Researcher: A loop tyrosine stands out at this site on the target, a DUF4325 domain-containing protein from Sphingobacteriaceae.

The target sequence: MQEQTIIKVNLSDGDKLSLYKELVQNLDKITALLVGYHFKSRGRVINVSVIESSVEFIKPLMATFMVQYTIGQFNACADVDFTEAATMEMLVDINLEKAEAVITGEYIPEREPDEF

The starting nanobody: QVQLVESGGGSVQAGGSLRLSCAASGNTDNILTMGWFRQGPGKEREGVASIKTYLGITYYTDSVKGRFTISQDNAKNTIYLQMNSLKPEDTAMYFCAGMVVLSRDLLRPRLFSYWGRGTQVTVSS

How do they meet?

Modeller: Every structure and binding effect here is computed, not measured. Numbering is sequential along each chain. In the binder's CDR3, Val101 and Leu111 rest against that tyrosine, target Tyr107, while Leu102 makes a backbone hydrogen bond with it. Binder Lys52 and Arg104 form salt bridges with target Glu89 and Glu106, respectively.

Researcher: What do the binder mutations p.Asp29Asn in CDR1 and p.Ser103Arg in CDR3 do?

Modeller: The mutant is predicted to bind far worse than the start. Asp29 lay against target Lys59, and Ser103 grazed target Tyr107. No reliable pose emerges, so lost charge attraction and arginine's bulk are only possible causes.

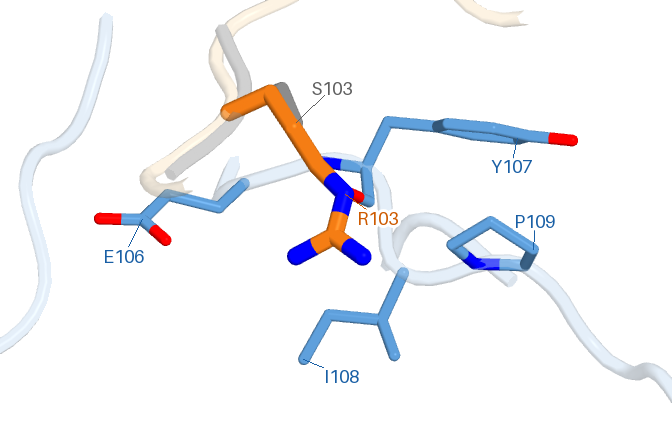
Binder p.Ser103Arg, old side chain gray and new orange, with target Glu106, Tyr107, Ile108 and Pro109 in blue. These views use one predicted model apiece and draw its polar contacts as dashes; the text follows the consensus of the predictions, so the two can differ.

Researcher: And p.Asp29Glu with p.Lys52Thr in CDR2?

Modeller: They are predicted to be severely damaging. The binder cannot be placed with confidence. Glutamate keeps the charge near target Lys59, but threonine cannot replace the salt bridge to target Glu89, which may matter more.

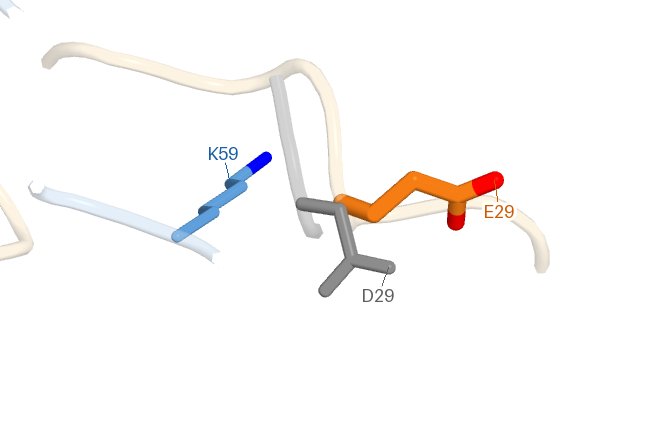
Binder p.Asp29Glu with target Lys59.

Researcher: What about p.Leu55Phe in CDR2 with p.Val101Leu?

Modeller: That pair is expected to hurt. Leu55 only brushed target Glu89, whereas phenylalanine lies on target Glu56 and Ile58. Position 101 stays against target Tyr107, and binder Arg108 gains target Pro109. These contacts do not explain the decline.

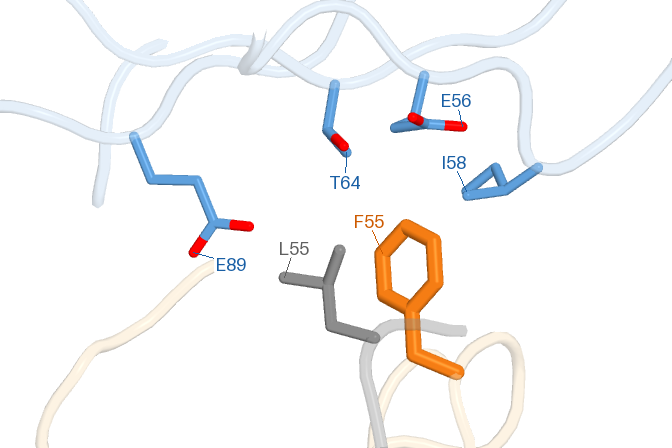
Binder p.Leu55Phe with target Glu56, Ile58, Thr64 and Glu89.

Researcher: How do p.Val101His and p.Ser103Ile fare?

Modeller: They are predicted to stabilize the complex, and both carry forward. Position 101 trades target Tyr107 for packing and a hydrogen bond with target Gln2. Ile103 settles against Tyr107, plausibly covering the ring better than small, polar serine. Binder Met99 also gains Tyr107, and binder Arg110 forms a salt bridge with target Glu112. Neither mutation can be credited alone.

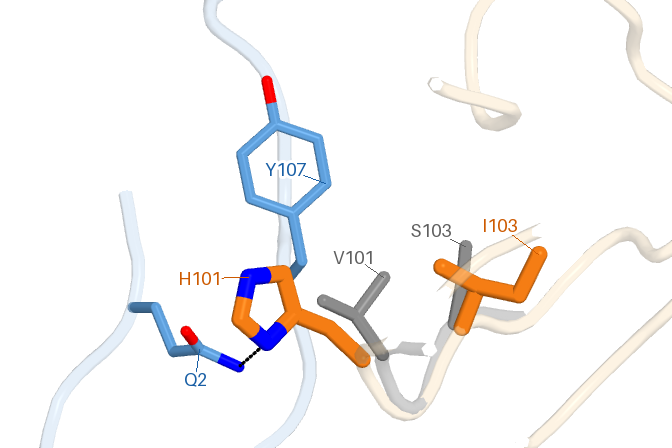
Binder p.Val101His and p.Ser103Ile with target Gln2 and Tyr107.

Researcher: Suppose that design takes p.Lys52Pro and p.Leu102Phe?

Modeller: Predicted binding is far worse. No dependable pose remains. Proline removes the charge facing target Glu89, and phenylalanine may crowd leucine's place among target Glu89, Met90, Leu91 and Glu106.

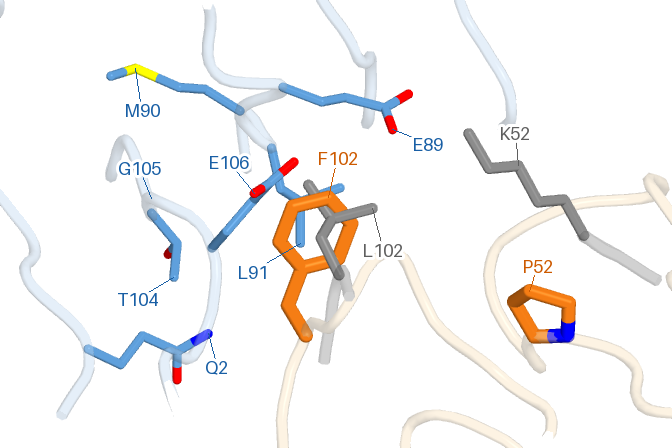
Binder p.Leu102Phe and p.Lys52Pro with target residues including Glu89, Met90, Leu91 and Glu106.

Researcher: What of p.Leu32Ile in CDR1 and p.Arg110Ser in CDR3?

Modeller: Together they are predicted to be deleterious. Position 32 still just skims target Ile58. Ser110 meets target Pro113 but loses arginine's salt bridge to target Glu112 and hydrogen bond to the backbone of target Glu110. Binder Tyr54 also loses contact with target Thr64 and Glu89, which may contribute.

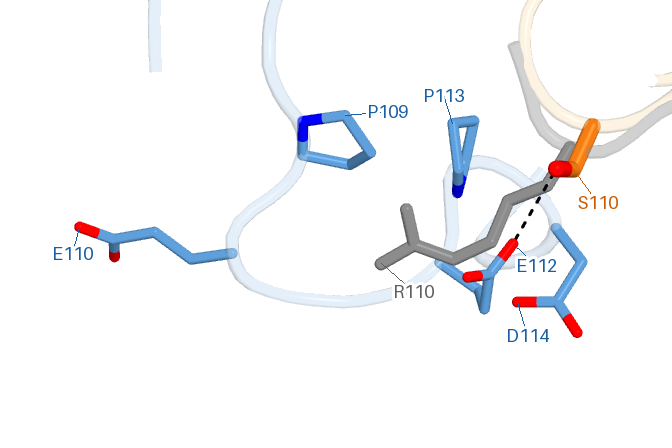
Binder p.Arg110Ser with target Pro109, Glu110, Glu112, Pro113 and Asp114.

Researcher: And p.Leu55Ile with p.Arg110Leu?

Modeller: These are predicted to be neutral, so the best design so far stands. Position 55 loses its faint contacts with target Glu56 and Ile58, while Leu110 exchanges arginine's polar bonds for packing against target Pro109. That suggests the salt bridge from 110 is replaceable.

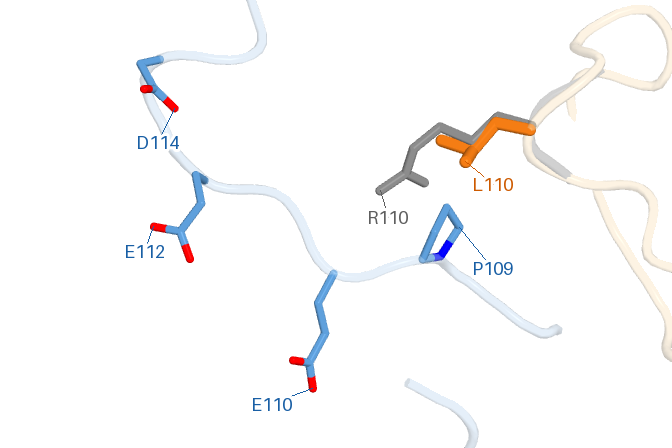
Binder p.Arg110Leu with target Pro109, Glu110, Glu112 and Asp114.

Researcher: What happens when p.Asp29Asn accompanies p.Leu32Lys?

Modeller: They are predicted to destabilize the complex greatly. Asp29 had a backbone hydrogen bond with target Lys59, and Leu32 lightly touched target Ile58 and Leu91. The new pose is uncertain, but a more positive CDR1 may suit neither that lysine nor its hydrophobic neighbours.

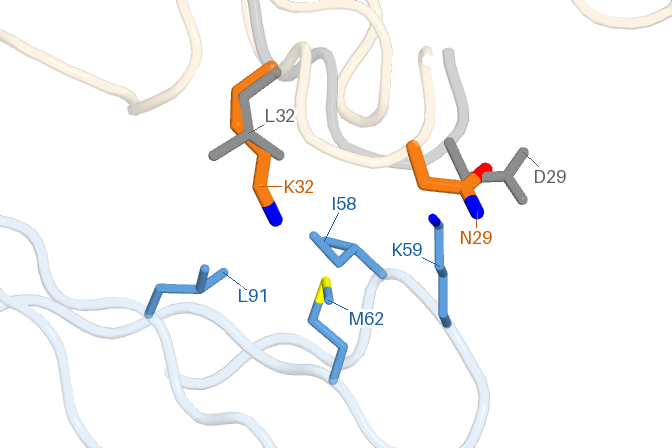
Binder p.Leu32Lys and p.Asp29Asn, laid onto the earlier pose, with target Ile58, Lys59, Met62 and Leu91.

Researcher: How about p.Leu32Val, p.Tyr54Leu and p.Arg108Thr, one in each CDR?

Modeller: The trio is expected to hurt badly. Tyr54 lay against target Ile58 and Thr64 and hydrogen-bonded to target Glu89, while Arg108 paired with target Glu112. Losing the tyrosine hydroxyl or the arginine charge could matter, though no trustworthy pose shows it.

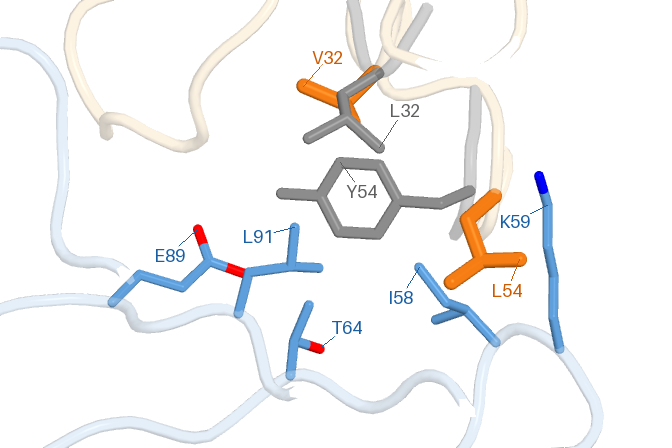
Binder p.Tyr54Leu and p.Leu32Val, laid onto the earlier pose, with target Ile58, Lys59, Thr64, Glu89 and Leu91.

Researcher: What follows from p.Lys52Arg with p.Met99Gln in CDR3?

Modeller: This mutant is predicted to bind better and becomes the best design so far. Arg52 keeps the salt bridge to target Glu89, while Gln99 largely withdraws from target Tyr107. Binder Tyr54 trades target Thr64 and Glu89 for Lys59, and binder Leu55 and Leu102 gain target Ile58 and Thr64, respectively. The benefit may come from this repacking.

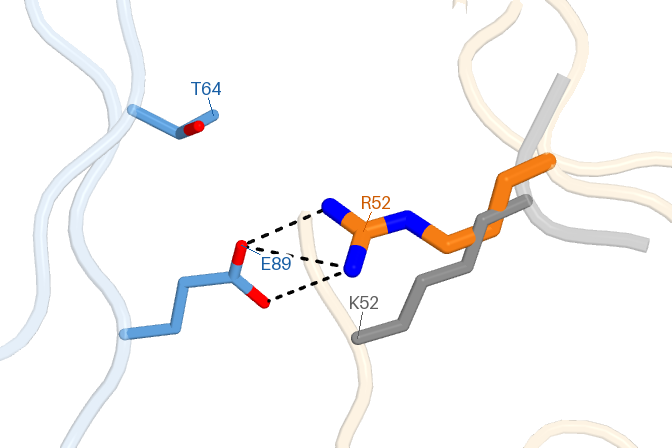
Binder p.Lys52Arg with target Thr64 and Glu89.

Researcher: And p.Asn30Trp in CDR1 with p.Arg52His?

Modeller: They are predicted to be strongly deleterious. Asn30 had no lasting contact, and the mutant has no convincing placement. Histidine, shorter and mostly uncharged, probably cannot maintain the bridge to target Glu89, although tryptophan's bulk could also interfere.

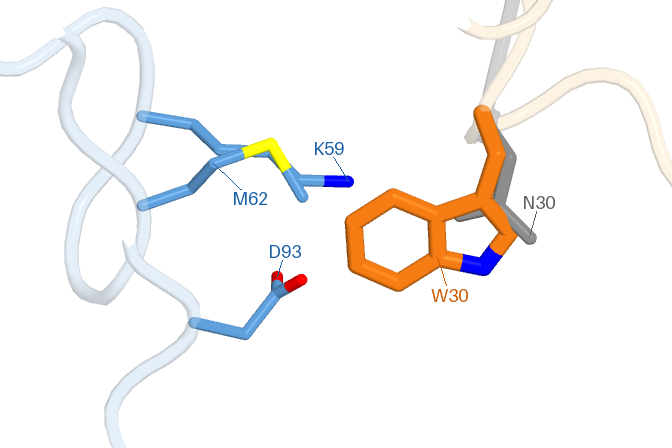
Binder p.Asn30Trp, laid onto the earlier pose, with target Lys59, Met62 and Asp93.

Researcher: What about p.Arg52Gly with p.Ile103Tyr?

Modeller: Much worse binding is predicted. The pose is unresolved, but glycine offers target Glu89 no side chain, and tyrosine may be too large for isoleucine's spot against target Tyr107.

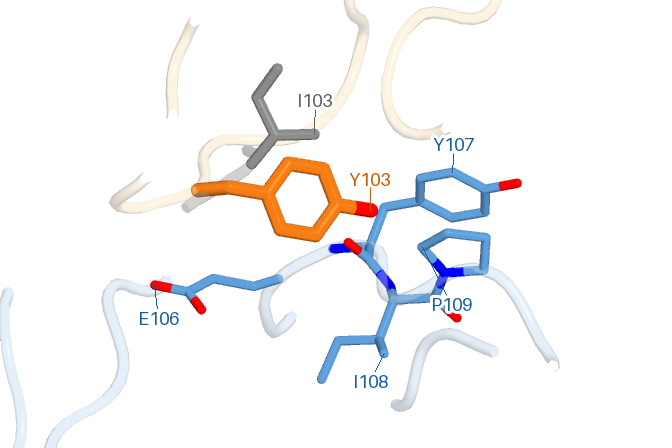
Binder p.Ile103Tyr, laid onto the earlier pose, with target Glu106, Tyr107, Ile108 and Pro109.

Researcher: How does p.Thr53Ser in CDR2 fare with p.Arg110Glu and p.Leu111Val?

Modeller: The combination is predicted to be advantageous, and all three carry forward. Position 53 has no steady contact either way, and binder positions 110 and 111 lean on target Pro109 both before and after. The contacts leave this gain unexplained.

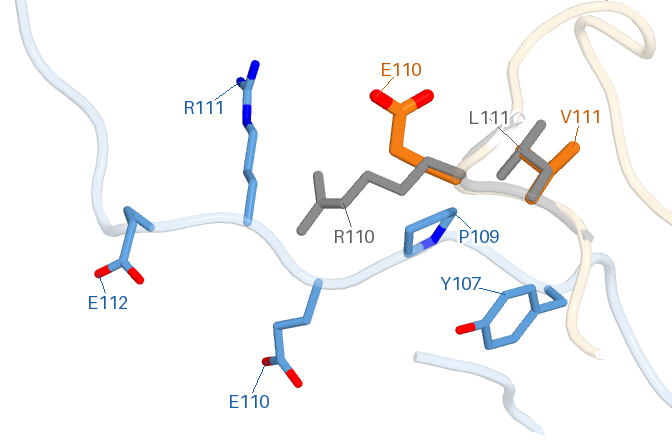
Binder p.Arg110Glu and p.Leu111Val with target Tyr107, Pro109, Glu110, Arg111 and Glu112.

Researcher: And p.Asn30Asp with p.Val100Thr in CDR3?

Modeller: They are predicted to be tolerated without gain, and are not kept. Position 30 loses a glancing contact with target Lys59 and position 100 stays disengaged, so presumably little is at stake.

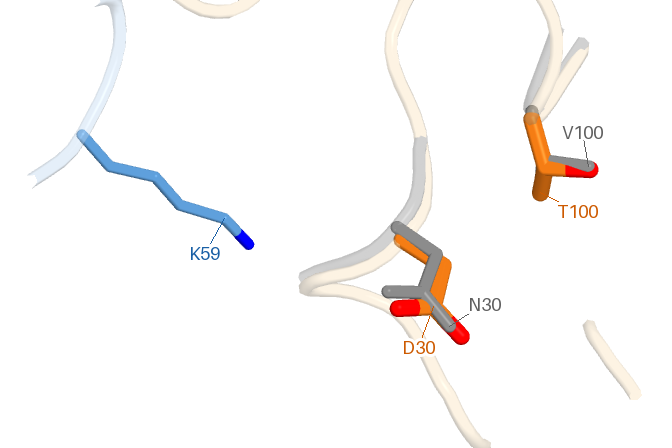
Binder p.Asn30Asp and p.Val100Thr with target Lys59.

Researcher: What do p.Leu102Ile and p.Ile103Val do?

Modeller: The mutant is predicted to bind worse. Val103 still meets target Tyr107, and Ile102 keeps the backbone bond but loses target Thr64, Met90 and Leu91. Branching nearer the backbone may fill that space less well.

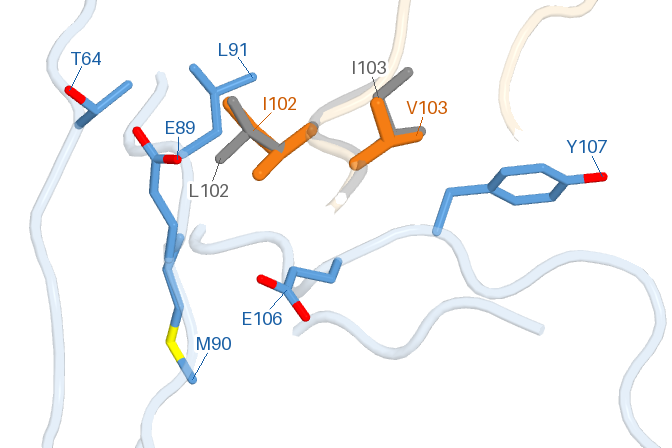
Binder p.Leu102Ile and p.Ile103Val with target Thr64, Glu89, Met90, Leu91, Glu106 and Tyr107.

Researcher: Which design is best overall?

Modeller: The one carrying p.Lys52Arg, p.Thr53Ser, p.Met99Gln, p.Val101His, p.Ser103Ile, p.Arg110Glu and p.Leu111Val. It is predicted to bind far better than the start, with a confidently modelled interface.

Its sequence: QVQLVESGGGSVQAGGSLRLSCAASGNTDNILTMGWFRQGPGKEREGVASIRSYLGITYYTDSVKGRFTISQDNAKNTIYLQMNSLKPEDTAMYFCAGQVHLIRDLLRPEVFSYWGRGTQVTVSS

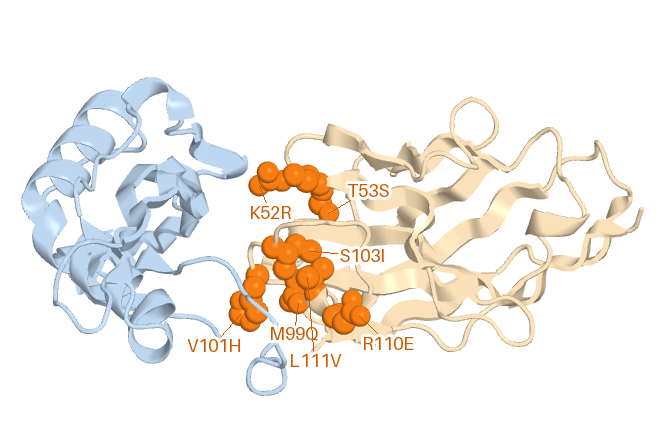
The final complex, target pale blue and binder pale orange, with side chains that differ from the start as orange spheres.

Researcher: So what does this target want from a binder?

Modeller: The predictions favor a CDR3 gathered around target Tyr107: leucine at 102 for the backbone bond and packing on the neighbouring strands, isoleucine at 103, and histidine at 101, which also reaches target Gln2. Binder Arg104, never varied, pairs with target Glu106, while binder Glu110 and Val111 cover target Pro109. Elsewhere they favor a long, positive side chain at 52 for target Glu89, aspartate at 29 beside target Lys59, and binder Leu32, Tyr54 and Leu55 around target Leu91 and Ile58.

Because mutations come in groups, individual preferences remain inferences. Still, the predictions argue against removing the charge at 52, replacing Asp29 or Leu102, or putting arginine or tyrosine at 103.